Fitting a minibinder to a partly oily, partly charged helical surface

A surface that is oily at one end and charged at the other asks two things of a binder: cover the hydrocarbon, and give the polar groups partners to replace the water they lose. This helical site, on a nucleotide modification associated domain-containing protein from Bacillota, posed that problem.

The target sequence: MKGEQVKGAGIVSESIVTFEDAVDWALSVMRDVMIRKQRDYGSGNISAFGEFGVLVRASDKVHRLKNLLEKAEKGQVPQNEPLFDSWLDLANYGLIGMLLQSGLWGLPMEEELSCETGS

The starting 92-residue minibinder: GSDEFKAALRRLQREMAANGAKGYAEFMVDSLFNYADSNDGILPREDAKSVVSLFRGHYKPRAGSPDGRRVLELLSDFLAWLDKQPPSFRLN

The binder laid its second and third helices across the target, from oily F49, F52 and V56 to polar R57, D60, H63, R64, N67 and K71. All structures and binding changes here were computed, not measured. Each design was compared with the template, meaning the best design up to that point. Replacements always refer to binder residues.

The first design was F27Y+D40E. F27 had rested against the target's F49, G53, V56 and R57, while loop residue D40 formed a salt bridge with target K71. In silico, the pair lowered affinity sharply. No reliable complex emerged; a buried hydroxyl or an overlong acid could have been responsible.

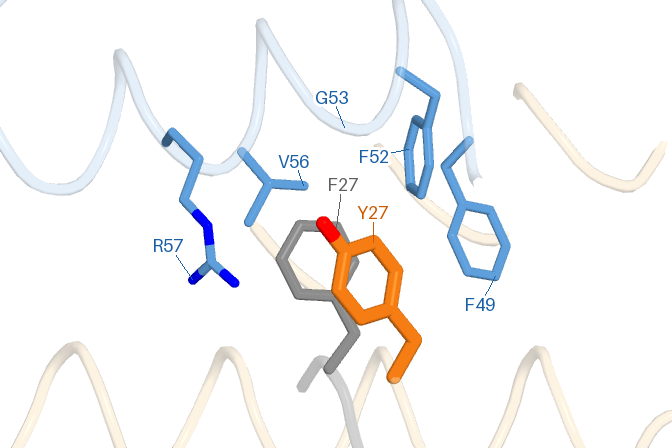
F27Y beside target F49, G53, V56 and R57, with the old side chain gray, the new one orange and target residues blue. Each close-up shows one of several predicted models, with close polar atoms joined by dashes; the description keeps to bonds found in a majority of the models.

Y24I replaced a second-helix ring that lay against target F49. Its predicted effect on binding was detrimental. Isoleucine reached both F49 and F52, so a flat aromatic face may matter more here than simply touching oily neighbors.

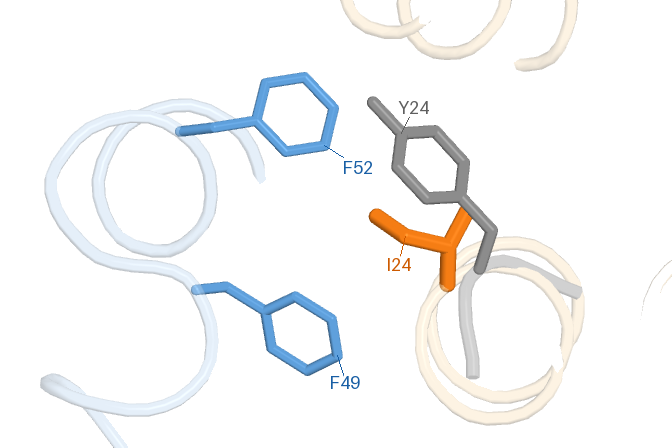
Y24I with target F49 and F52.

Y35W enlarged a second-helix residue that packed against target S59, D60 and H63 and made a backbone hydrogen bond with H63. By the model's reckoning, this variant bound more strongly, and it became the template. Tryptophan kept the packing and traded that bond for one to D60. Its broad ring and NH donor probably suited this polar patch.

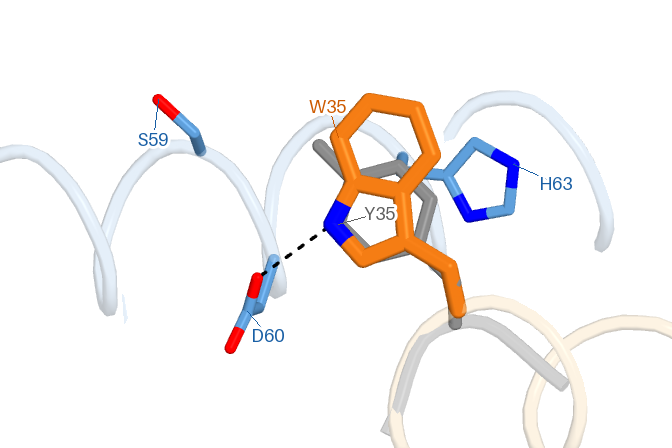
Y35W with target S59, D60 and H63.

W35F then altered the same position, with its packing and its bond to target D60. The model predicted a steep fall in affinity. Phenylalanine touched the same residues but could not donate a hydrogen bond, which likely left the acid partly covered and poorly compensated.

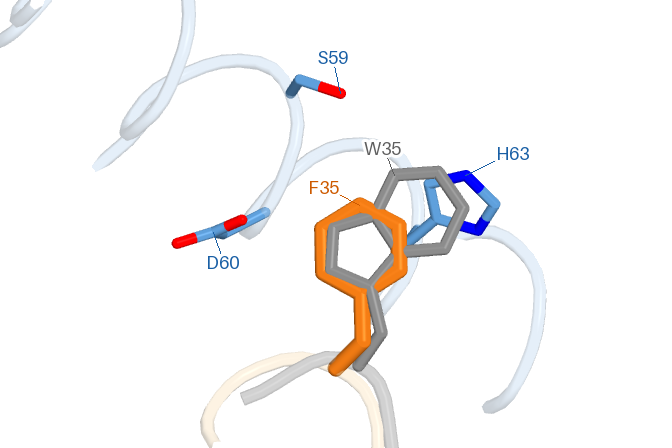
W35F with target S59, D60 and H63.

F33Y added a hydroxyl to a second-helix residue with no lasting target contact. The computed effect was neutral, and the template stayed. Tyrosine also remained clear of the interface.

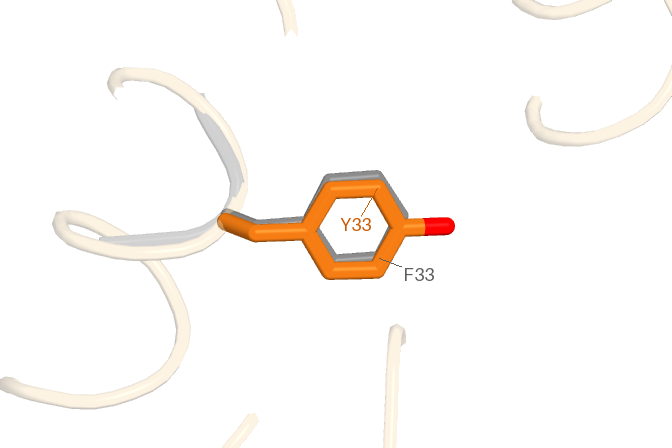
F33Y, with no target residue near enough to draw.

F27I+N39Y+F55W changed the ring over target F49 and V56, a loop residue touching target N67, and a third-helix ring against target F52 and V56. The model judged this a far weaker binder and could not place it confidently. Reshaping two oily contacts may have spoiled the fit, though no single replacement could be blamed.

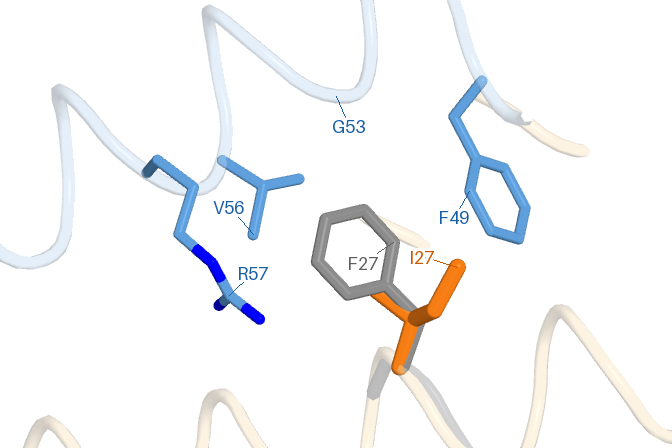
F27I, overlaid on the template's pose, with target F49, G53, V56 and R57.

In D30E+S38Q+L54I, D30 had paired with target R57, S38 had met target R64 and N67, and third-helix L54 had covered target F52 and V56. Predicted affinity dropped greatly. The salt bridge survived and Q38 added hydrogen bonds to H63 and the D60 backbone, but I54 lost V56. Extra polar contacts perhaps could not offset poorer oily packing.

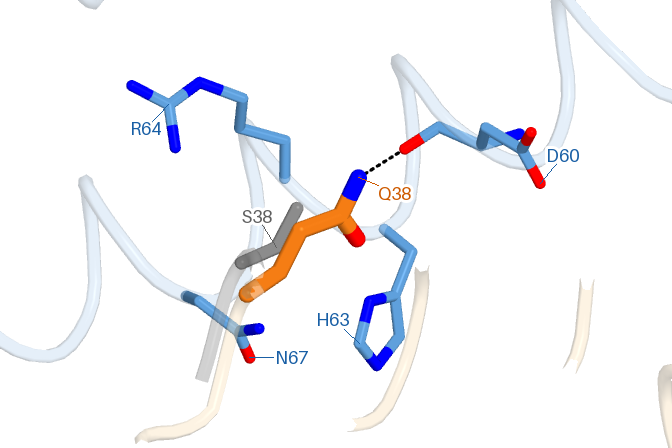
S38Q with target D60, H63, R64 and N67.

G23Y+W35F+N39Y involved a glycine that grazed target F49, the tryptophan bonded to target D60, and the asparagine beside target N67. The modelled effect was strongly detrimental, with no dependable pose. W35F had already been costly alone, so this said little about either tyrosine.

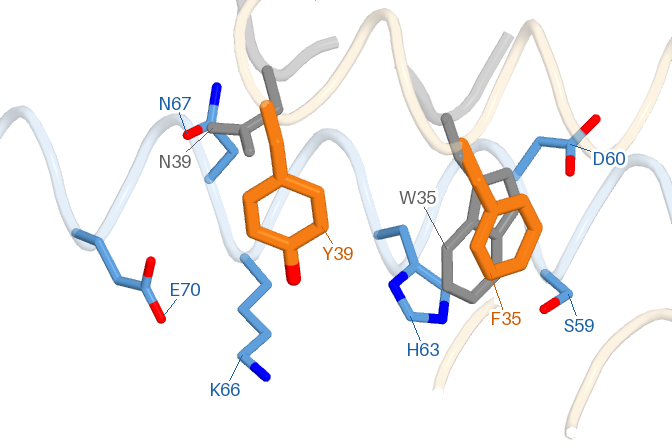
W35F and N39Y with target S59, D60, H63 and N67.

H58L replaced a third-helix histidine lying against target F52. By the model's reckoning, the variant bound far more weakly. No convincing complex formed, suggesting that the flat, polar ring offered something that plain hydrocarbon could not.

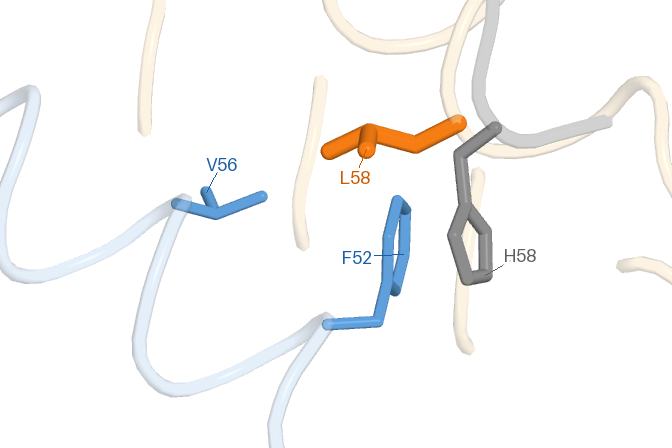
H58L with target F52 and V56.

N39D put a charge on the loop residue touching target N67. In silico, affinity was essentially unaltered, and the replacement was not kept. Aspartate, similar in shape, still touched N67, while binder N34 gained packing against target D60.

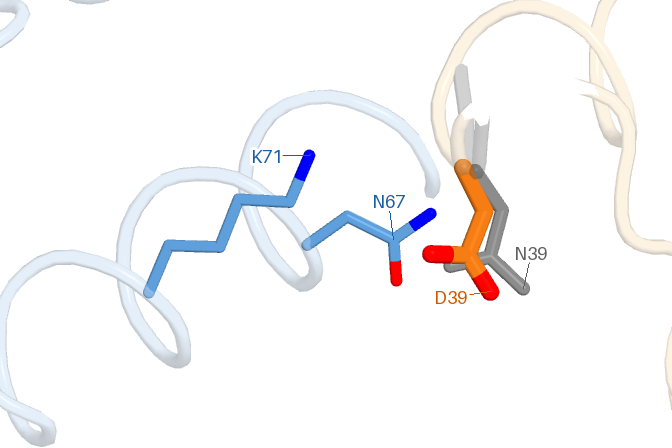
N39D with target N67 and K71.

D30L+L54A+H58D changed the salt-bridge partner of target R57 and two residues lying on target F52. The predicted effect was severely detrimental, and the pose became uncertain. Losing a charge pair, shrinking an oily side chain and placing an acid by a phenyl ring could each have contributed.

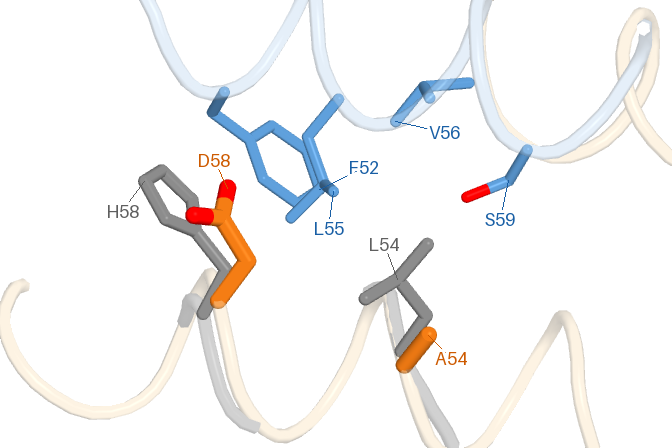
L54A and H58D, overlaid on the template's pose, with target F52, L55 and V56.

Y59F+V71T altered residues in the binder's third and fourth helices, neither in steady contact with the target. The model rated this a stronger binder, and it became the template. The new residues also stayed off the target, and binder L54 lost its contact with target F52, so the contacts did not explain the gain.

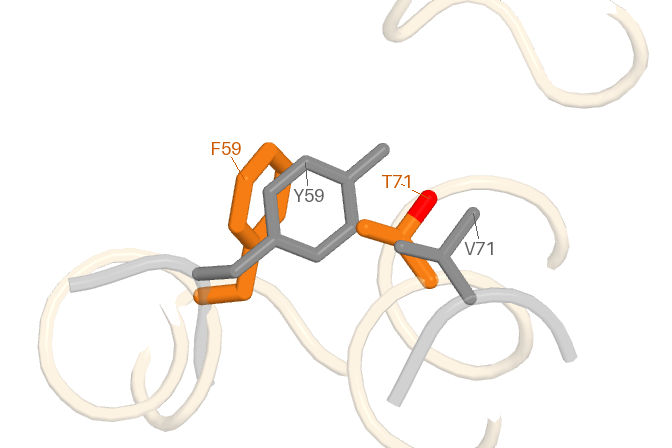
Y59F and V71T, with no target residue near enough to draw.

W35H+S65T+T71V changed the tryptophan over target S59, D60 and H63, along with two residues outside the interface. Computed affinity fell. Histidine still bonded to D60 but missed S59, and binder N34, S38 and D47 lost hydrogen bonds. The smaller ring may have been responsible, although reverting position 71 clouded the comparison.

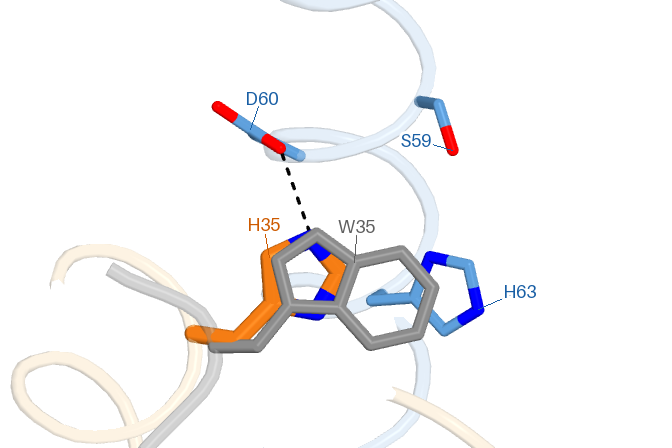
W35H with target S59, D60 and H63.

W35Q+S38K changed that tryptophan and the serine beside target R64 and N67. The modelled effect on binding was unfavorable. Q35 bonded to D60 and H63 but also missed S59, and K38 traded a backbone bond with N67 for one with R64. Binder D47 gave up its bond to H63 and gained a salt bridge with target K66, while binder S50 bonded to H63. These polar links apparently could not replace a broad ring, though lysine near R64 may also have hurt.

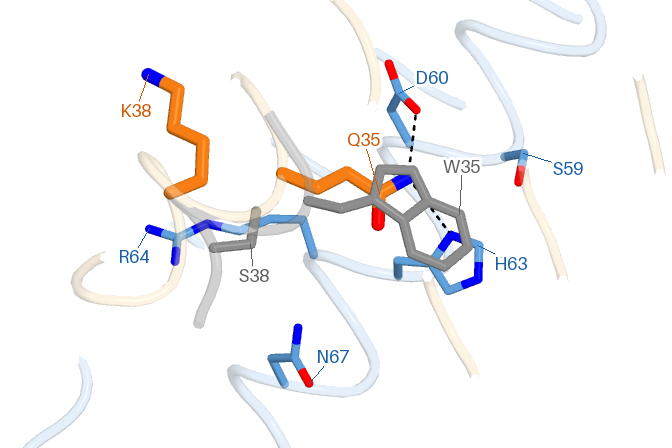
W35Q and S38K with target D60, H63, R64 and N67.

L54A+H58I replaced the leucine, by then resting on target L55, and the histidine on target F52. The model expected much weaker binding and found no trustworthy pose. This fitted a need for histidine at 58, though the shortened side chain at 54 may have contributed.

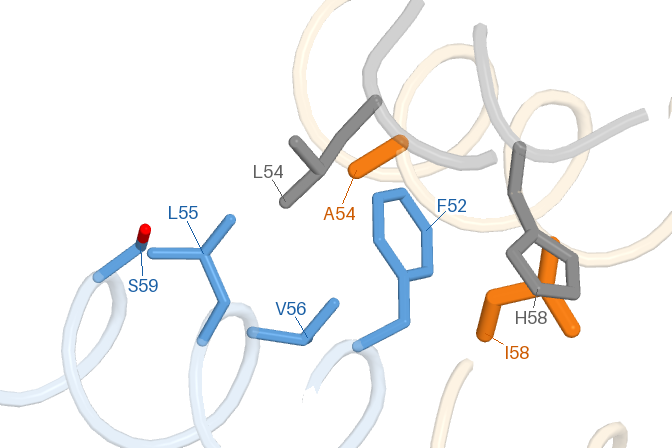
L54A and H58I with target F52, L55 and V56.

N34Y replaced a second-helix hydrogen-bond partner of target D60. In silico, it lowered affinity. Tyrosine packed against D60, K61 and R64 and bonded to K61, but no longer to D60. Satisfying the acid seemed more valuable than covering more surface.

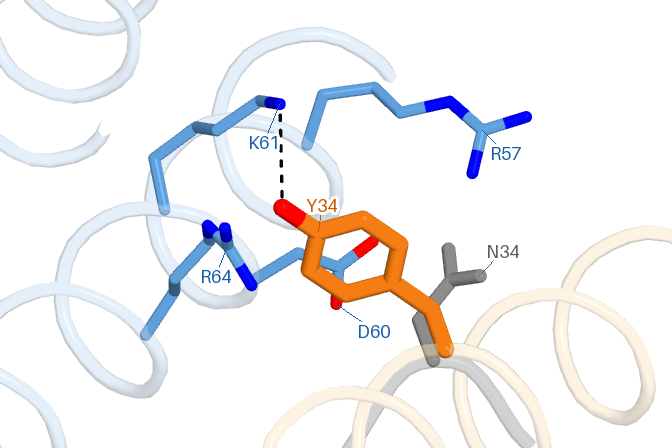
N34Y with target D60, K61 and R64.

Y24R+F27N+D47Y changed both rings around target F49 and the third-helix aspartate bonded to target H63. The predicted effect was heavily detrimental, leaving no credible pose. Polar side chains probably suited the oily patch badly, although losing the aspartate could also have mattered.

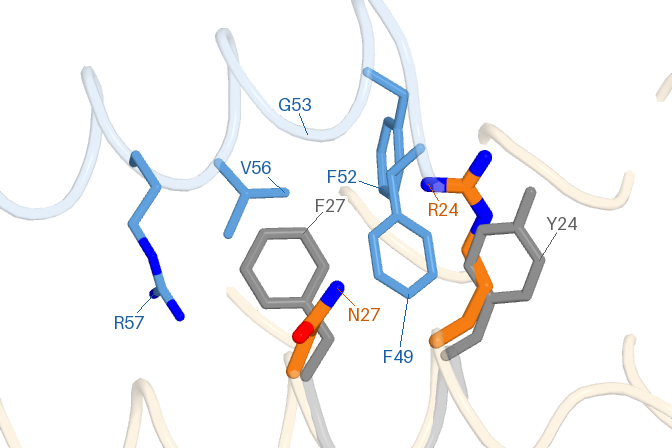
Y24R and F27N, overlaid on the template's pose, with target F49, F52, G53, V56 and R57.

R10A+F27L+S50E combined replacements at two noncontacting positions, in the first and third helices, with one at the ring touching target F49, G53, V56 and R57. By the model's reckoning, it bound more strongly and became the template. L27 touched only F49 and V56, while A10 and E50 made no steady contact. Leucine may have fitted more comfortably, but the credit could not be divided.

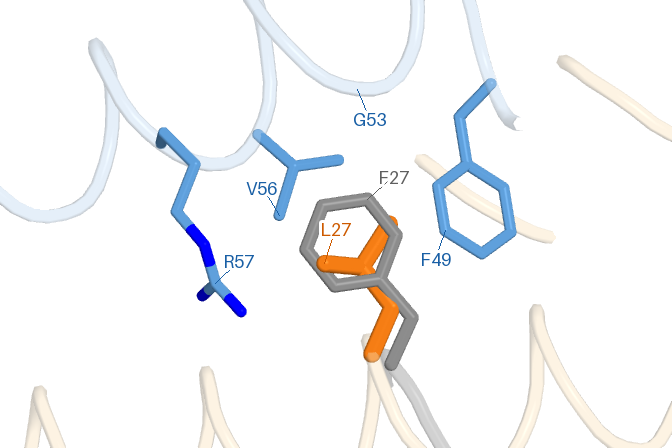
F27L with target F49, G53, V56 and R57.

That design was the best overall, carrying R10A+F27L+Y35W+S50E+Y59F+V71T. It had a confidently modelled interface and was predicted to bind far better than the start.

Its sequence: GSDEFKAALARLQREMAANGAKGYAELMVDSLFNWADSNDGILPREDAKEVVSLFRGHFKPRAGSPDGRRTLELLSDFLAWLDKQPPSFRLN

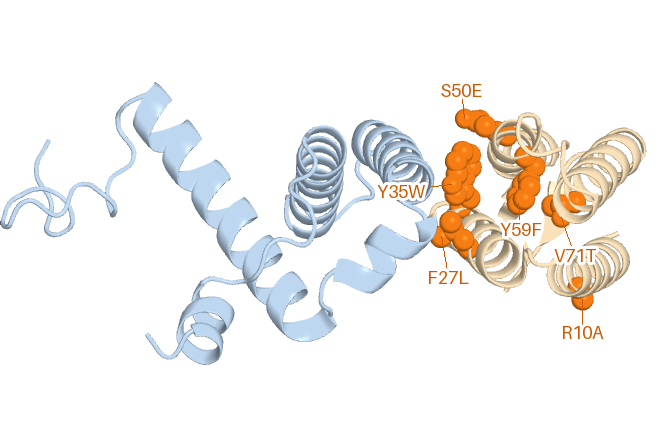
The final complex, with the target pale blue, the binder pale orange and side chains changed from the start as orange spheres.

At the oily end, the predictions favored covering target F49, F52, L55 and V56 with the binder's aromatic Y24, hydrophobic L27, L54 and F55, and the histidine ring at 58. At the polar end, they favored a large ring with a hydrogen-bond donor at binder position 35, with small polar S31 and N34 also bonding to target D60. Binder D30, D40 and D47 supplied acids for target R57, K71 and H63, and S38 met R64 and N67, although none of these was tested alone.

The predictions argued against removing hydrogen bonds to target D60, shrinking binder W35, or putting aliphatic side chains at binder positions 24 and 58. Less certainly, they disfavored trimming L54 or making position 27 polar. Above all, they favored a close fit over the oily patch and a well-partnered D60, rather than simply more contacts.